A leucine in one of the β-strands of this GIY-YIG domain-containing protein sits at the centre of the binding site, where two loops of the starting nanobody converge on it. The rest of that sheet and its flanking helices offer a mixture of nonpolar and charged side chains. Nothing here has been measured: the structures and the outcomes alike come from computational prediction.

Target sequence: MYYLYVLKCADGTLYTGITMDLKKRVMEHNTSNVLGARYTRSRRPVYLVYSKEAGDESAAKSEEYRFKQLSRAAKLALLKLKK

Starting nanobody, 120 residues: QVQLQESGGGLVQPGGSLRLSCAASGSIGDIINMGWYRQTPGNQRELVATINAFGIIDYADSLKGRFTISRENAENTVYLQMNSLKPEDTAIYYCKYLTQDEGPVVDIYWGQGTQVTVSS

The predicted pose of the binder on its target:
Amino acid sequence: MYYLYVLKCADGTLYTGITMDLKKRVMEHNTSNVLGARYTRSRRPVYLVYSKEAGDESAAKSEEYRFKQLSRAAKLALLKLKK
Amino acid sequence: QVQLQESGGGLVQPGGSLRLSCAASGSIGDIINMGWYRQTPGNQRELVATINAFGIIDYADSLKGRFTISRENAENTVYLQMNSLKPEDTAIYYCKYLTQDEGPVVDIYWGQGTQVTVSS
Repeated sequence: MYYLYVLKCADGTLYTGITMDLKKRVMEHNTSNVLGARYTRSRRPVYLVYSKEAGDESAAKSEEYRFKQLSRAAKLALLKLKK
Repeated sequence: QVQLQESGGGLVQPGGSLRLSCAASGSIGDIINMGWYRQTPGNQRELVATINAFGIIDYADSLKGRFTISRENAENTVYLQMNSLKPEDTAIYYCKYLTQDEGPVVDIYWGQGTQVTVSS
């Protein structure tokens, strides 16, 4: 099972990804310079603010792509987050 | 230590209704998601519904319209209202909490499960 997830970074920006293990992935973003991501590494700490079951890897990648095409304003409105 | 207390399961006739509840106790941090899953023998747990801290709800497509998830904001409690129950809804129902502390560390908690039986 893949999850679509969204992190809120220390600078207030959002990071979108997919994973099979939310706990492990959030830990990697905050602590691992090898397994994390460059974007989040410079913007730690990052906090999980949304997750959704997205099915298999193909379905999750499709959902991730569609979510990443949204503007910041659209993402905040969709997730009911404040600016 | 976090503990989840499930209630509201049991035996019901087809077309009947049940309301499941799950209350969390202990030091659980911030709640990201609460939800319900179900499992039949020989199968993996499947999603029923989730609700996040901001009220965003996600239902399994096949269950949309018959089941309603809700939460009590002040009490760390999640509910599942199940209407128009069918024999295929017979399963063990598990609540799940997804939490995050100040670290941040994400944790997952599962209830012990409550049996729902819809007998024809």

Numbering runs sequentially along each chain and follows no antibody scheme. The central target leucine is L48, contacted by binder I32 in CDR1 and by Q100 and V106 in CDR3. CDR3 also reaches the target helix bearing L22, K23, V26 and N30, while CDR2 lies against target L79, K80 and L81. Binder framework residue Y37 hydrogen-bonds to target E53. All mutations are in the binder, and each candidate is built on, and compared with, the best design so far.

## Candidate 1

N52->D/I56->L/I57->P alters CDR2, where N52 grazes target Y50, I56 rests on target L79 and K80, and I57 makes no lasting contact. The candidate scores far below the starting design and is not kept. No reliable binding pose emerges. The new charge or proline's restricted backbone could be responsible, but the mutations cannot be separated here.

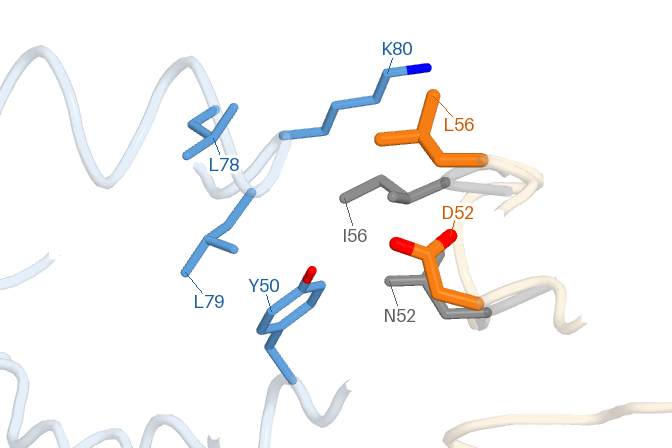
I56->L and N52->D are overlaid on the earlier pose near target Y50, L79 and K80, with old side chains gray, new ones orange and target residues blue. In every panel, a dashed line is a polar contact in that particular model; the description keeps to bonds found in a majority of the models.

## Candidate 2

P104->D replaces a CDR3 proline that lies against target N30 and Y47. The mutation is predicted to be severely damaging, and the binder's placement becomes uncertain. Aspartate probably both loosens the loop and puts a charge where a nonpolar ring fitted.

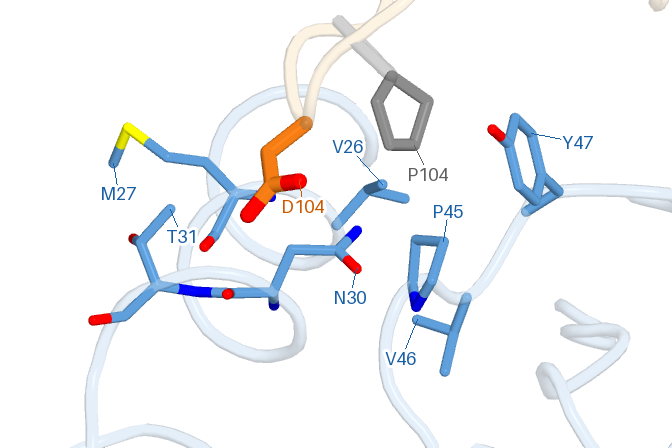
P104->D is superimposed on the earlier pose beside target V26, N30 and Y47.

## Candidate 3

I56->Y puts an aromatic ring in place of the isoleucine touching target L79 and K80. It underperforms in silico, with no dependable pose. Tyrosine may be too bulky for a space that accepts an aliphatic side chain.

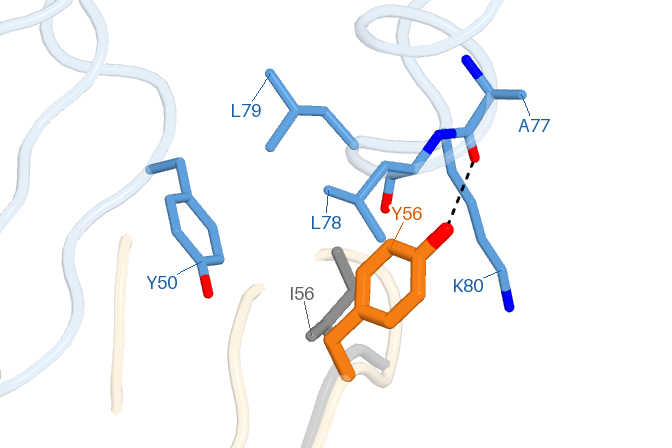
I56->Y is shown with target Y50, L79 and K80.

## Candidate 4

P104->G removes the ring that meets target N30 and Y47. This is expected to hurt, though the drop is smaller than with aspartate. The pose is again uncertain. Since glycine adds no charge, proline's packing surface or rigidity seems to matter in itself.

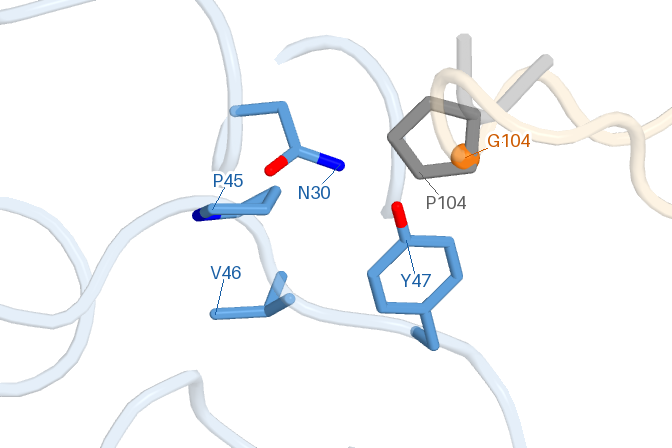
P104->G appears alongside target N30, P45 and Y47.

## Candidate 5

D107->L swaps out the CDR3 aspartate that forms a salt bridge with target K23. The change is predicted to be harmless but brings no gain, so aspartate stays. Leucine finds no stable partner, and binder K96 loses its hydrogen bond to target Y3. Neither interaction appears essential, perhaps because water competes well for such polar groups.

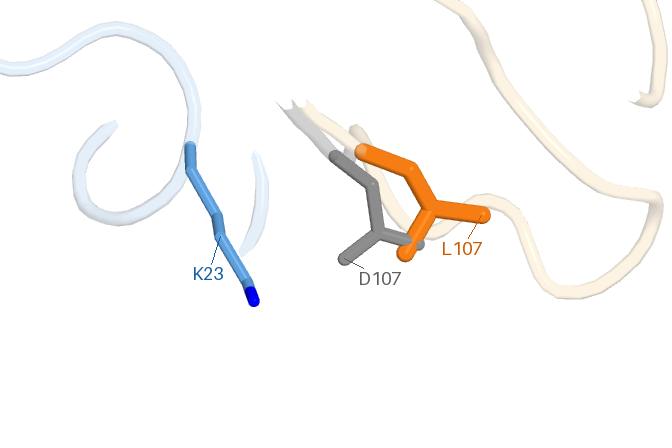
D107->L is drawn next to target K23.

## Candidate 6

D107->E lengthens the acid paired with target K23. The candidate scores level with the starting design and is not adopted. Glutamate retains the salt bridge, and the flexible lysine presumably accommodates either length.

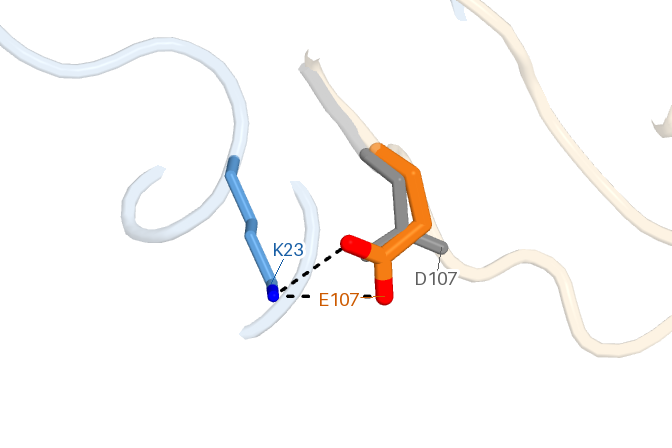
D107->E is shown with target K23.

## Candidate 7

A53->S/F54->N/I56->L changes CDR2, where A53 has no persistent contact, F54 leans on target L81, and I56 touches target L79 and K80. This combination outperforms the starting design in silico and becomes the best design so far.

S53 still has no steady partner. N54 lies against target L79 and hydrogen-bonds to its backbone, while L56 now contacts target Y50 and L79. Binder N33 loses its hydrogen bond to the backbone of target S51. The loop may sit more snugly against the target, although this comparison credits no single mutation.

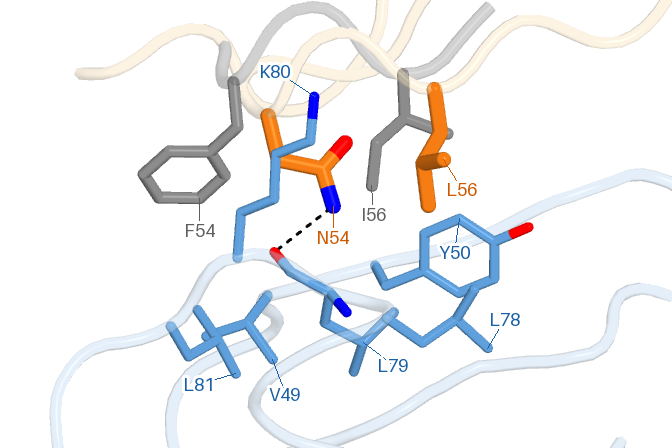
I56->L and F54->N are shown among target Y50, L79, K80 and L81.

## Candidate 8

L56->E introduces an acid where leucine contacts target Y50 and L79. It is predicted to be very harmful, and no trustworthy pose remains. A carboxylate would likely pay a heavy price for shedding water against these largely nonpolar neighbours.

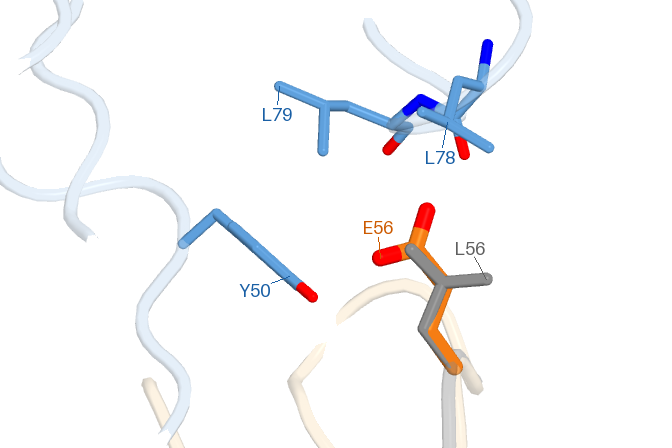
L56->E is overlaid on the earlier pose near target Y50, L78 and L79.

## Candidate 9

L56->F/L98->F/V106->T replaces aliphatic residues in CDR2 and CDR3. On the target, L56 touches Y50 and L79, L98 touches L22 and L48, and V106 touches K23, V26 and L48. The candidate scores well below the best design so far and cannot be placed reliably. The rings may crowd the interface, or threonine's hydroxyl may suit its nonpolar surroundings poorly; their separate effects are unknown.

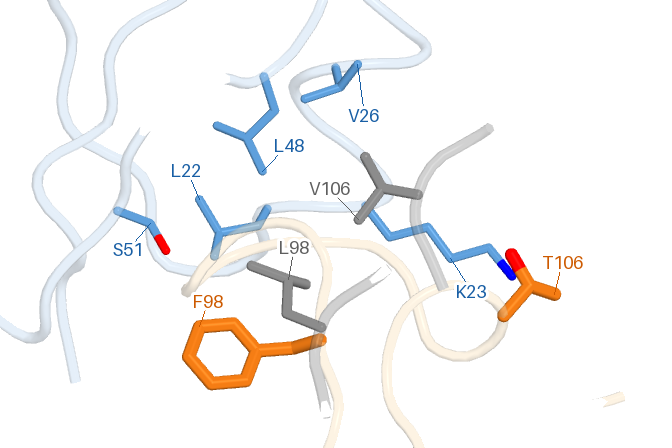
V106->T and L98->F are superimposed on the earlier pose by target L22, K23, V26 and L48.

## Candidate 10

I32->L/N52->R/P104->V involves every CDR. I32 rests on target L48, and P104 on target N30 and Y47. N52 now lies against target Y50 and hydrogen-bonds to the backbone of target S51. Together the mutations are expected to hurt badly, leaving the pose unresolved. Losing proline is a plausible cause, given the earlier substitutions, but the long arginine or the reshaped residue 32 could contribute.

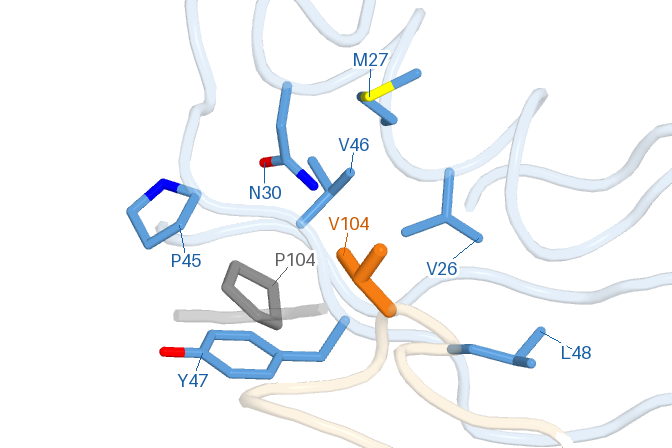
P104->V is overlaid on the earlier pose beside target N30, Y47 and L48.

## Candidate 11

N54->Y replaces the asparagine that touches target L79 and bonds to its backbone. The candidate underperforms by a wide margin in silico. Tyrosine settles against target L79 and K80, but without the hydrogen bond. A large ring apparently suits this spot less well than a compact amide.

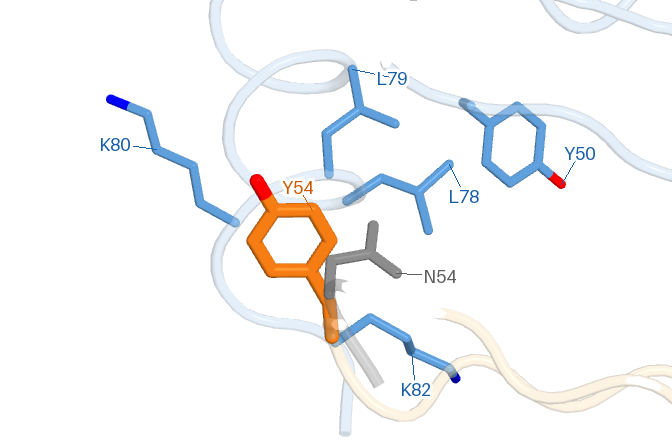
N54->Y is shown near target L78, L79 and K80.

## Candidate 12

V105->I slightly enlarges a CDR3 residue that only brushes target K23. The mutation is predicted to be highly damaging, and the complex has no convincing pose. So marginal a contact does not explain the loss; an effect on loop shape is one possibility.

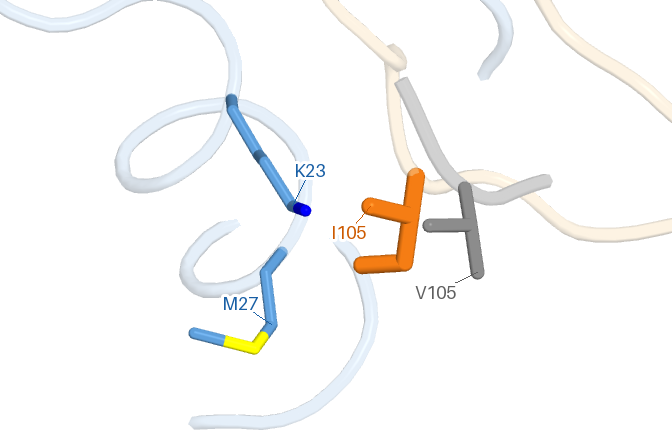
V105->I is superimposed on the earlier pose near target K23 and M27.

## Candidate 13

N52->D, on its own, changes the amide that contacts target Y50 and the backbone of target S51 into a carboxylate. It scores far below the best design so far, with no reliable pose. Aspartate adds negative charge and lacks a side-chain hydrogen-bond donor, either of which might matter in this sequence background.

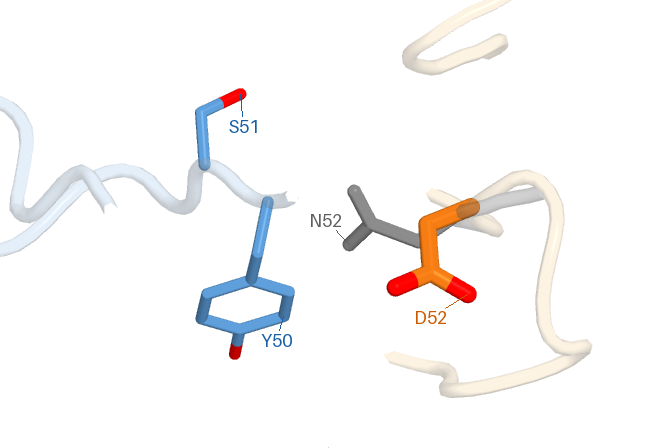
N52->D is overlaid on the earlier pose beside target Y50 and S51.

## Candidate 14

E102->K reverses the charge of a CDR3 residue whose backbone hydrogen-bonds to target Y47. The reversal is predicted to be advantageous and is carried forward. Lysine keeps the same backbone bond and adds no contact, so the contacts leave the gain unexplained. Altered charge balance or loop conformation may be involved.

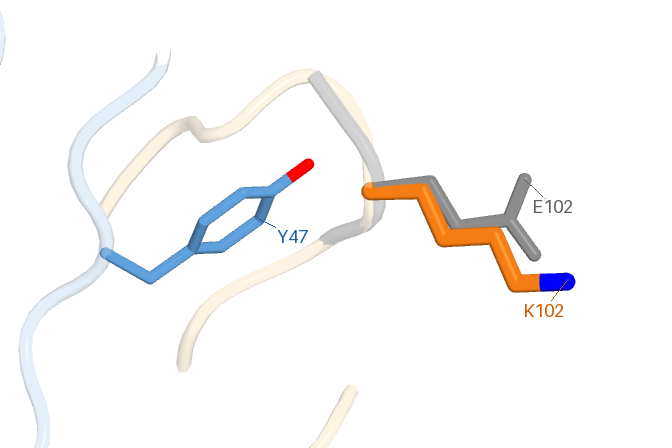
E102->K is drawn with target Y47.

## Candidate 15

I28->L exchanges isomers at a CDR1 position with no lasting target contact. It is predicted to be tolerated, without benefit, and isoleucine is retained. Leucine also stays clear of the target, which probably accounts for the indifference.

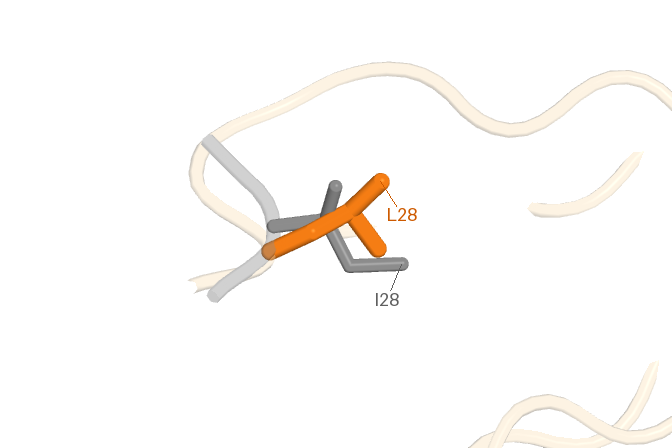
I28->L is shown with no target residue close enough to draw.

## Candidate 16

N54->F restores the original phenylalanine in place of an asparagine that touches target L79 and K80 and bonds to the L79 backbone. The reversion scores below the best design so far and is dropped.

Phenylalanine shifts to target K80 and L81, giving up that bond. Binder N33 regains its bond to the target S51 backbone, but N52 leaves target Y50 and K96 loses its bond to target Y3. This isolates a preference for asparagine over phenylalanine, plausibly because the smaller residue lets CDR2 seat better.

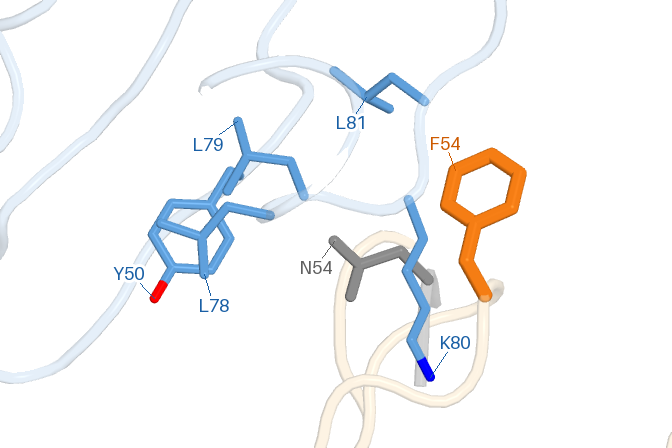
N54->F is shown among target L79, K80 and L81.

## Candidate 17

N52->D is tried again, now alongside K102, replacing the asparagine that touches target Y50 and bonds to the target S51 backbone. This time it is predicted to be helpful and is kept.

D52 only skims target Y50, L56 gains contact with target K80, and N54 loses its bond to the target L79 backbone. These shifts do not readily explain the gain. The only sequence difference from candidate 13 is E102->K, so the extra acid may be acceptable once the binder carries less negative charge elsewhere.

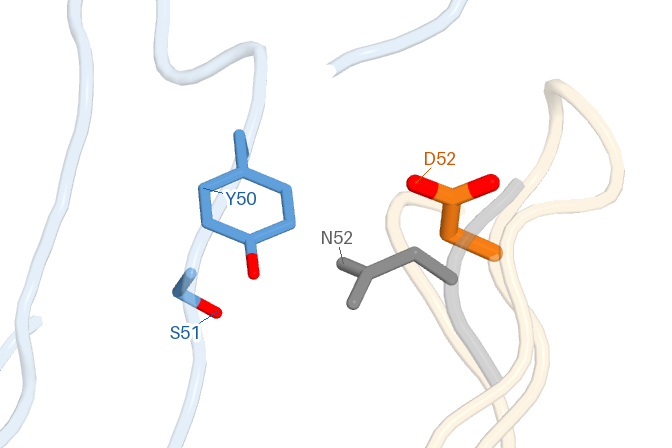
N52->D is drawn beside target Y50 and S51.

## The resulting design

Candidate 17 is the best overall. It carries N52->D/A53->S/F54->N/I56->L/E102->K and scores far above the starting design, with a confidently predicted interface.

Final sequence: QVQLQESGGGLVQPGGSLRLSCAASGSIGDIINMGWYRQTPGNQRELVATIDSNGLIDYADSLKGRFTISRENAENTVYLQMNSLKPEDTAIYYCKYLTQDKGPVVDIYWGQGTQVTVSS

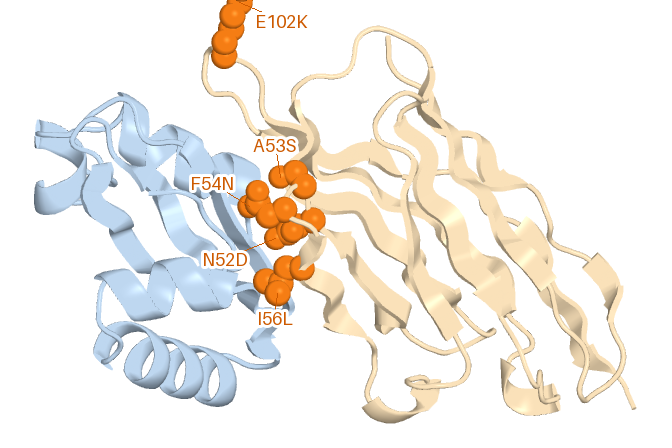
The whole final complex is shown with the target pale blue, the binder pale orange and side chains that differ from the start as orange spheres.

The predictions favor a binder that covers target L48 and neighbouring L22 and V26 with aliphatic side chains, here I32, L98 and V106, although these were never varied singly. Binder Q100 and the backbone of residue 102 anchor the target's Y47–L48 strand through hydrogen bonds, and lysine is preferred to glutamate at 102. Binder Y37 and K96 add bonds to target E53 and Y3. The salt bridge from binder 107 to target K23 appears optional.

Around target Y50, L79 and K80, the predictions favor an aliphatic residue such as leucine at binder 56 and a compact asparagine at 54, even without its hydrogen bond. They favor keeping binder P104 against target N30 and Y47, with V105 beside it. They weigh against aromatic rings at 54 or 56, an acid at 56, aspartate or glycine at 104, and aspartate at 52 unless K102 accompanies it.